# Mutating a minibinder against a MarR family regulator

Our target was a DNA-binding transcriptional regulator of the MarR family, from Gammaproteobacteria.

Target sequence: MNNNALSDTLFDLMHAYRMAMRSELKAKQLGLNSMHVKCLTYIASQEHCTANDIVSHLCRDKAQIARLIKEMVEKQWLRKAAHPKDKRSQLLTLTDQGQQLATLIQQTRTRVQARMRQNLTEAQLASFDAIATTITANLRADNHQE

Starting binder: SQRNQLYEFLLINPPASASADDVFDAVFDVEEENGNDSGIYTEEELRKIKKKVFGDKAEEPFQRFLQLLRQ

This is the structural model for those sequences.
């Protein structure tokens, strides 16, 4: 690829964003990794959540999700309950500790987004979103022309 | 940058059970362990990151990646 600047810009932006989230959240001190963050966030957003829902949402194999769930239950972030409508499934709910983490994650996301918006106008933010959307669409399209 | 080359190597051939999240977490874990904020990694750091993402797999592509960085 002869345009290194665009791909370098994207990697630098993603690295900076993920580092800011990790640092602001104090993820290492809390024992949180990216999968924990995604899982807590998803369960907090659902009225009823099963392990299969998490498998589908995170697009990971069942064995990995089972180990993730076991770890999170051992850490007292999640609890299991019988599913009222499907006895083959178990519901996953956040404990008080898990809910506190999910709330902290949301608050951190808000703070990091505020930092990202510093020194930018609404017009600049809209243009950035449109450009990023177009680039994403270009990358997802099948290209048979070359 | 070396960091971008590292990300490209790690993301091209992930194991079926790994994702971009696992790649970024592995890099951040090693950076934090060593206090590395330079984006330039020692071979020891690169091997730790590779092991976190691939385990014992992908050794031949990893050796070729190390050769590329030395150019």
């Amino acid at each position: 690829m002869n345009n290194n600047a665009l791909s370098d810009t994207l990697f630098d932006l993603m690295h900076a964003y993920r580092m800011a989230m990790r640092s602001e959240l104090k993820a290492k001190q809390l024992g949180l990794n990216s999968m924990h963050v995604k899982c807590l966030t998803y369960i907090a957003s659902q009225e009823h959540c099963t392990a299969n829902d998490i498998v589908s949402h995170l697009c990971r194999d069942k064995a990995q999700i089972a180990r993730l769930i076991k770890e999170m239950v051992e850490k007292q972030w999640l609890r299991k309950a019988a599913h009222p409508k499907d006895k083959r499934s178990q519901l996953l709910t956040l404990t008080d500790q898990g809910q506190q983490l999910a709330t902290l994650i949301q608050q951190t996301r808000t703070r990091v987004q505020a930092r990202m918006r510093q020194n930018l106008t609404e017009a600049q933010l809209a243009s950035f979103d449109a450009i990023a959307t177009t680039i994403t669409a270009n990358l997802r399209a099948d290209n048979h022309q070359e | 940058s070396q960091r971008n080359q590292l990300y490209e190597f790690l993301l091209i051939n992930p194991p079926a059970s790994a994702s971009a999240d696992d790649v970024f977490d592995a890099v951040f874990d090693v950076e934090e362990e060593n206090g590395n904020d330079s984006g330039i990694y020692t071979e020891e750091e690169l091997r730790k990151i590779k092991k976190k993402v691939f385990g014992d797999k992908a050794e031949e592509p990893f050796q070729r990646f190390l050769q590329l960085l030395r150019q």

The structures and effects we will discuss are a model's predictions, plausible but unverified by experiment.

## Helix 2 and the target's arginines

We began with P14K/F28V, and by the model's reckoning this variant was a stronger binder than the starting design. On the binder's helix 2, F28 had rested against the target's H15, R18, M19 and R22, and the smaller valine kept all but H15. The binder's D22 also gained a salt bridge to the target's K38, while its E32 reached the target's K28.

Position 14, in a loop, made no lasting contact before or after. Perhaps less bulk at 28 let the helix settle, though we cannot divide the credit. This variant became the parent, the best design so far and the base for further mutations.

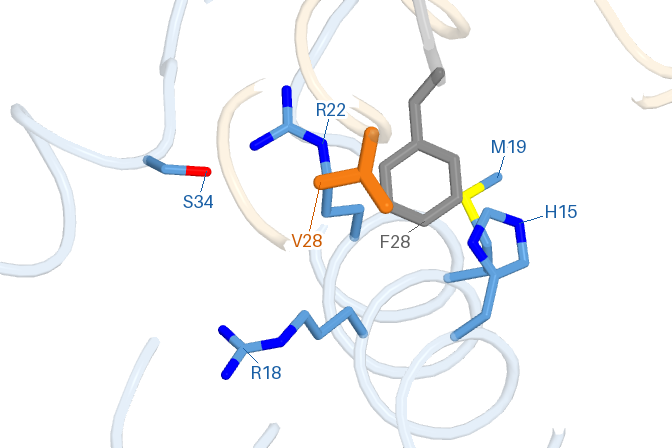
F28V with the target's H15, R18, M19 and R22, showing the old side chain in gray, the new in orange and target residues in blue. Each close-up shows one of several predicted models, with close polar atoms joined by dashes; the discussion ignores those that don't recur across predictions.

Next came N4H/V28H, and the call was that predicted binding went down. On helix 1, the binder's H4 kept asparagine's contacts with the target's F11 and D12 and added D8, while its H28 regained the target's H15. But the binder shifted, and among other rearrangements its F24 left the target's M14. Extra contacts at the mutated sites evidently did not ensure a better fit overall, and we kept the parent.

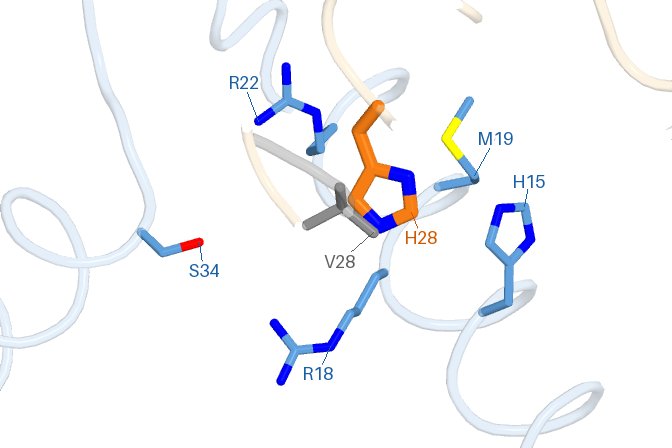
V28H with the target's H15, R18, M19 and R22.

The F24K/D29E variant was expected to lose a great deal of affinity. The binder's F24 had lain against the target's F11, M14 and R18. Lysine kept only R18, placing positive charge beside positive charge. Further along helix 2, D29 had formed a salt bridge with the target's R22 and hydrogen bonds with its S34, whereas the longer glutamate only grazed R22 and N33. Either change could have been costly, and neither was kept.

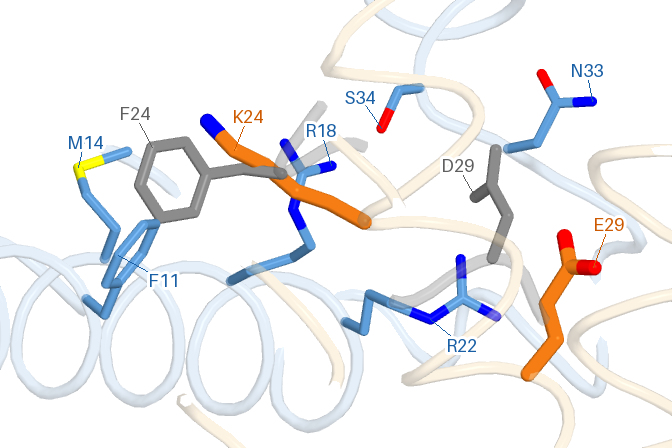
F24K/D29E with the target's F11, M14, R18, R22, N33 and S34.

## Around the target's F11 and R18

In the model, L11E/V27I made a weaker binder than the parent. Leucine on helix 1 had packed against the target's F11, and glutamate, a poor partner for an aromatic face, found no steady contact. At 27, isoleucine lost valine's faint touch on the target's H15. The binder moved, and its F24 came off the target's F11 and M14, suggesting that these hydrophobic contacts support one another. The parent stayed.

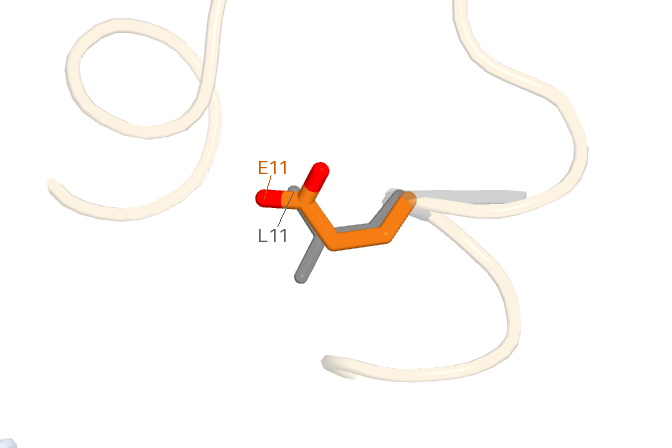
L11E, with the old binder laid onto the new pose and no target residue near enough to draw.

For D22G/F24L, computed binding fell sharply. The binder's D22 had formed salt bridges with the target's K38 and R60, which glycine cannot do, and glycine also tends to destabilize a helix. Leucine at 24 stayed on the target's R18 but missed F11 and M14, so being hydrophobic was apparently not enough to replace the ring. We dropped both mutations.

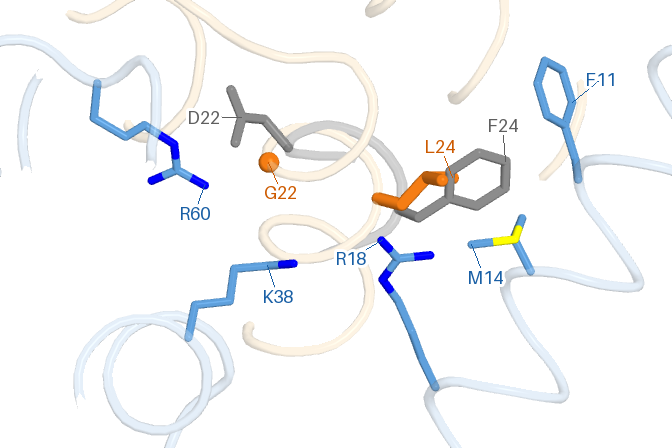
D22G/F24L with the target's F11, M14, R18, K38 and R60.

F24D/V28L was predicted to lose affinity. Aspartate at 24 made a salt bridge with the target's R18 but gave up F11 and M14, while leucine at 28 traded the target's R18 for H15. The pose changed, and despite new salt bridges elsewhere, the binder's L11 came away from the target's F11. Charge pairing seemed a poor substitute for hydrophobic packing here, and the parent stood.

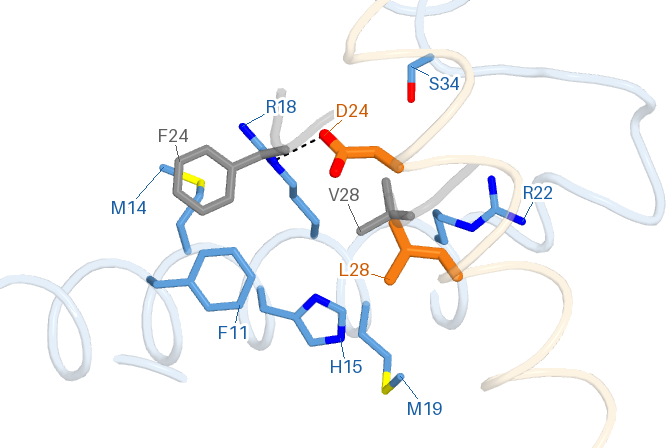
F24D/V28L with the target's F11, M14, H15, R18, M19 and R22.

With N4Q/V27A, the model saw a far weaker binder, one it could not place reliably. The binder's N4 had sat against the target's F11 and hydrogen-bonded to its D12, while the binder's V27 only brushed the target's H15. Glutamine might have overreached, or alanine might have loosened the binder's own packing, but without a trustworthy structure these were guesses. We set the pair aside.

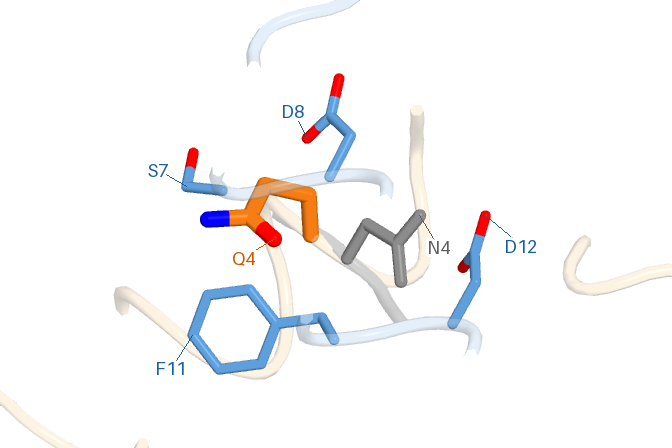
N4Q with the target's S7, D8, F11 and D12.

Then came V28E/A58K, and predicted binding went up. Glutamate at 28 preserved valine's packing against the target's R18, M19 and R22 and added salt bridges to both arginines. That suits the chemistry, since its methylenes can lie along neighboring side chains while its carboxylate meets their positive tips. Elsewhere, the binder's Y7 exchanged a hydrogen bond to the target's H15 for packing on M14.

Loop position 58 had no steady contact as either residue, making the glutamate the likelier cause, although it was not tested alone. This became the new parent.

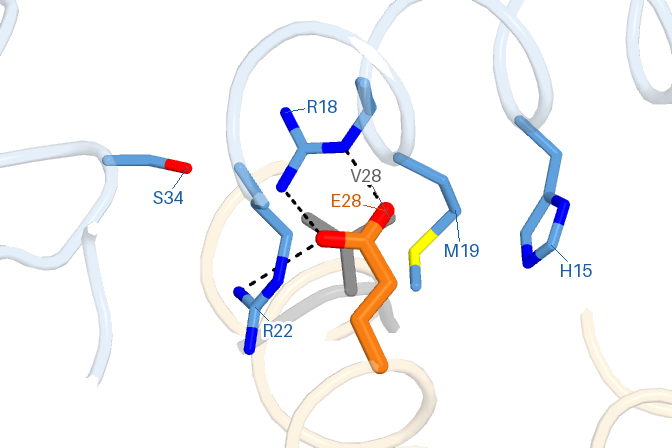
V28E with the target's H15, R18, M19 and R22.

The R3A/E8K variant was expected to lose much of the parent's affinity. On helix 1, R3 had leaned on the target's H15, and E8 had touched the target's F11 while lying close to its D8. On paper, lysine should have relieved that repulsion between acids, though alanine removed most of the side chain at 3. No dependable pose emerged to tell us what happened, and neither mutation was retained.

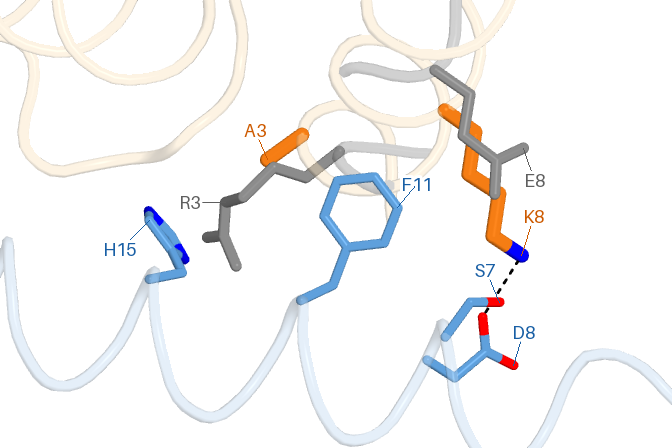
R3A/E8K with the target's S7, D8, F11 and H15.

## The start of helix 2 and the loop before it

By the model's reckoning, D21E/D25P bound far more weakly than the parent. The binder's D21 had formed salt bridges with the target's R18 and K38, and glutamate kept only the one to R18. The binder's D25 had paired with the target's R18 and hydrogen-bonded to S34, including its backbone. Proline supplied none of those bonds and probably strained the helix as well. We stayed with the parent.

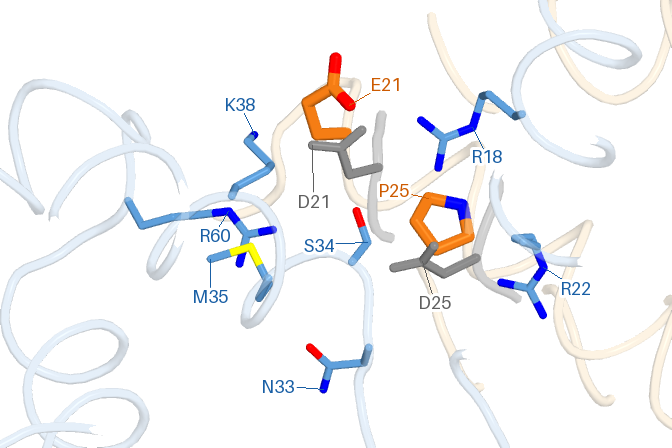
D21E/D25P with the target's R18, S34 and K38.

The call for N4G/D25M was a steep drop in predicted binding. Glycine at 4 lost the hydrogen bonds to the target's D8 and D12 and scarcely reached F11. Methionine at 25 is comfortable in a helix, yet it only skimmed the target's R18, S34, M35 and R60. That suggested the site needed aspartate's polar bonds as well as an intact helix, though the glycine clouded the comparison. Both were discarded.

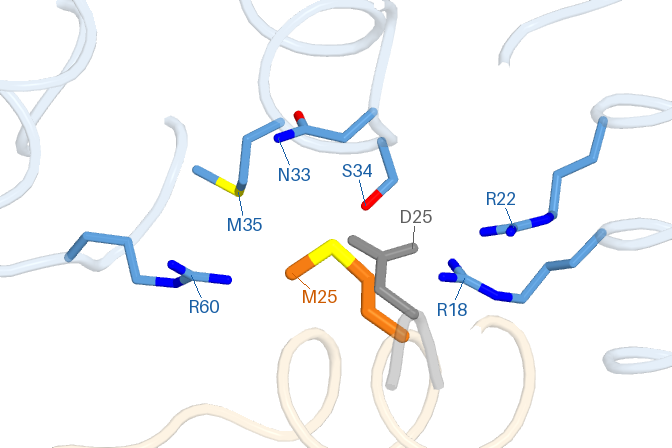
D25M with the target's R18, S34, M35 and R60.

S19Q/D21H was predicted to give up affinity. In the binder's loop, S19 had hydrogen-bonded to the target's R60, whereas glutamine made only glancing contact with C59. Histidine at 21 picked up a hydrogen bond to the target's R60 but lost the salt bridges to R18 and K38. A largely neutral ring presumably suited this basic patch less well than an acid, and the parent was unchanged.

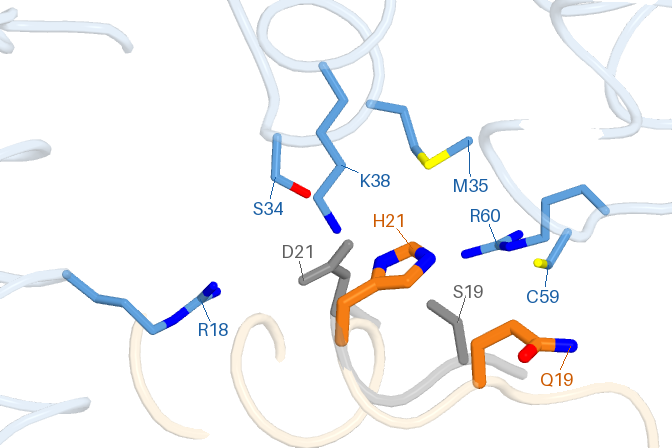
S19Q/D21H with the target's R18, K38, C59 and R60.

## The hydrophobic patch, its rim and the outer surface

The model judged Y7R/E31R a much weaker binder than the parent and found no convincing pose for it. The binder's Y7 had covered the target's F11 and M14, and its E31, on helix 2, had hydrogen-bonded to the target's H15. Replacing a ring and an acid with arginines plausibly sacrificed packing and added positive charge toward an already basic surface. We kept neither.

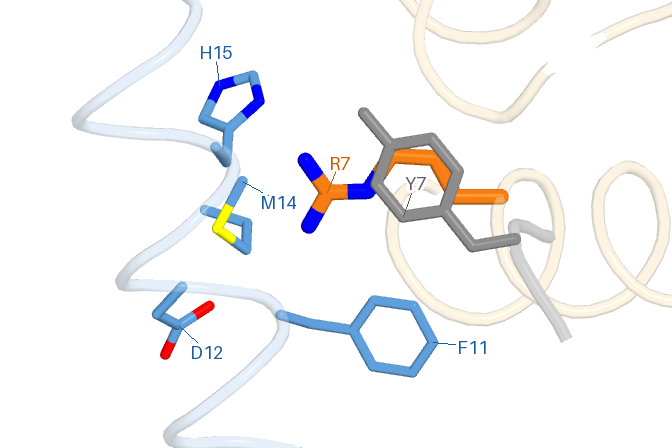
Y7R with the target's F11, D12, M14 and H15.

For E44D/K57E, computed binding was up. Neither position 44, on helix 3, nor position 57, in a loop, held any steady contact before or after, and the binder's E8 actually lost its contact with the target's F11. The contacts did not explain this result. A more negative binder might suit the basic site, or the fold might have benefited. Both mutations went forward in the new parent.

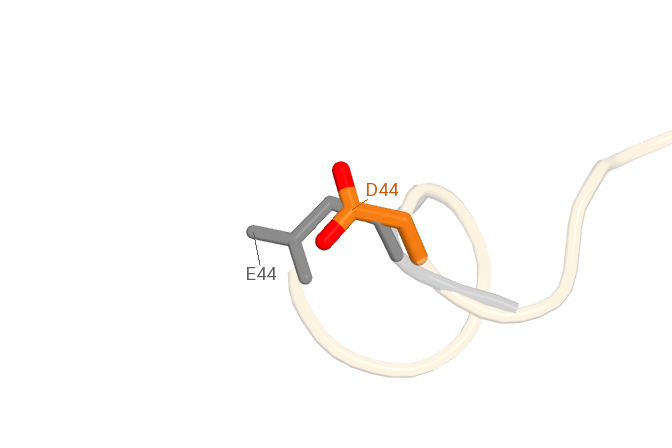
E44D, with no target residue close enough to be drawn.

The L11Y/E31F variant was expected to lose affinity heavily. Tyrosine at 11 failed to keep leucine's packing on the target's F11, and phenylalanine at 31 lost glutamate's hydrogen bond and packing with the target's H15. Meanwhile, the binder's Y7 and F24 both moved off the target's M14 and onto H15. The added rings seemed to disturb the existing fit without making lasting contacts themselves, and the parent remained.

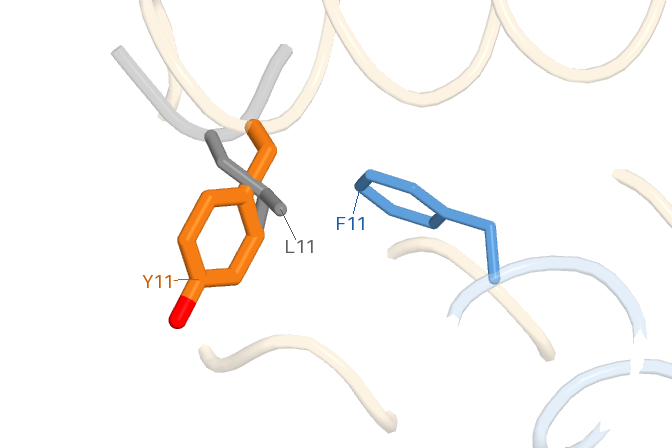
L11Y with the target's F11.

In the model's estimate, E45Q/R64Q was about as good a binder as the parent. These positions, on the binder's helices 3 and 4, had no regular contact with the target in either form. Removing an acid and a base together also preserved the net charge, which may explain the indifference. We did not adopt them.

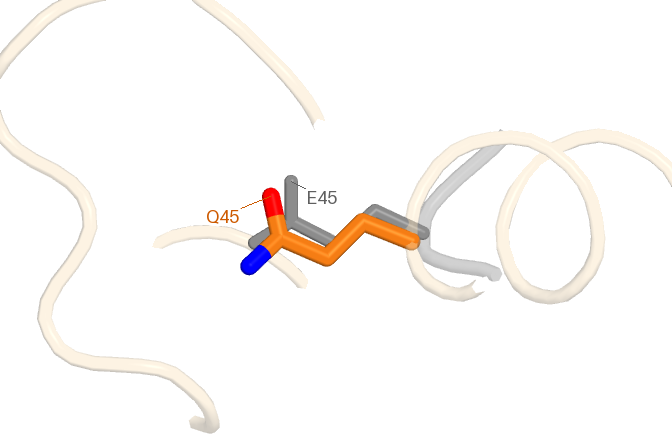
E45Q, with no target residue within drawing range.

With N4Y/D25N, predicted binding dropped a long way. Tyrosine at 4 lay against the target's S7, D8 and F11 but lost the hydrogen bond to D8. Asparagine at 25 still hydrogen-bonded to the target's R18 and S34, but lacked aspartate's salt bridges to R18 and R22 and its bond to the S34 backbone. Since asparagine is nearly the same shape, this pointed to the importance of charge, although the tyrosine may have contributed. The parent was retained.

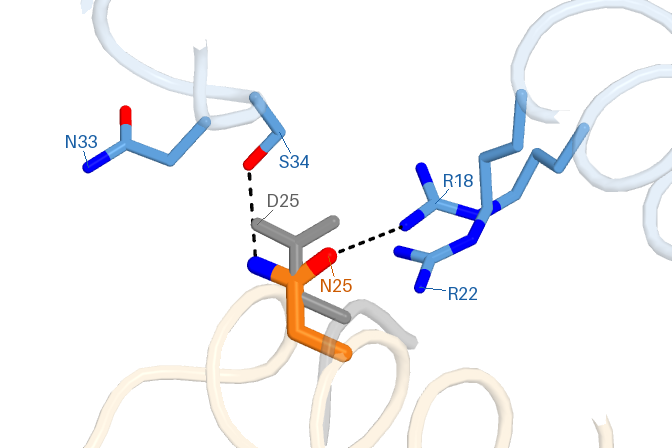
D25N with the target's R18, R22, N33 and S34.

## What the target wants

The best design came from round 14 and carried P14K/F28E/E44D/K57E/A58K relative to the start. It was predicted to bind far better than the starting design, with a confidently modelled interface.

Final binder: SQRNQLYEFLLINKPASASADDVFDAVEDVEEENGNDSGIYTEDELRKIKKKVFGDEKEEPFQRFLQLLRQ

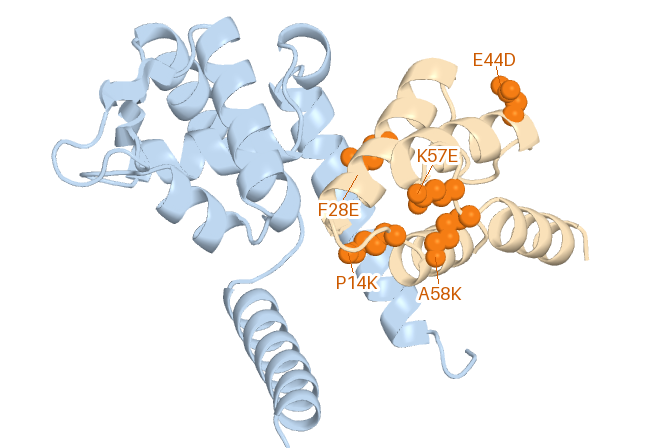
The whole final complex, with the target in pale blue, the binder in pale orange and side chains that differ from the start as orange spheres.

Above all, the predictions favored an acidic face on helix 2. The binder's D21, D22, D25, E28, D29 and E32 together met the target's R18, R22, K38 and R60. Short aspartates appeared best suited to 21, 25 and 29, with D25 also bonding to the target's S34. At 28, the favored residue was glutamate, which could both pack and pair with the arginines.

Beside those charges, the model preferred the original hydrophobic residues, with the binder's Y7 and L11 on the target's F11, and its Y7 and F24 on the target's M14. Around the rim, it favored keeping N4 for the target's D8, S19 for the target's R60, and R3 and E31 for the target's H15.

The predictions argued against removing the acids of helix 2, putting glycine or proline into the contacting helices, charging the hydrophobic patch, or adding rings at 4, 11 and 31. Because mutations always came in pairs, each of these preferences remains an inference about the individual position.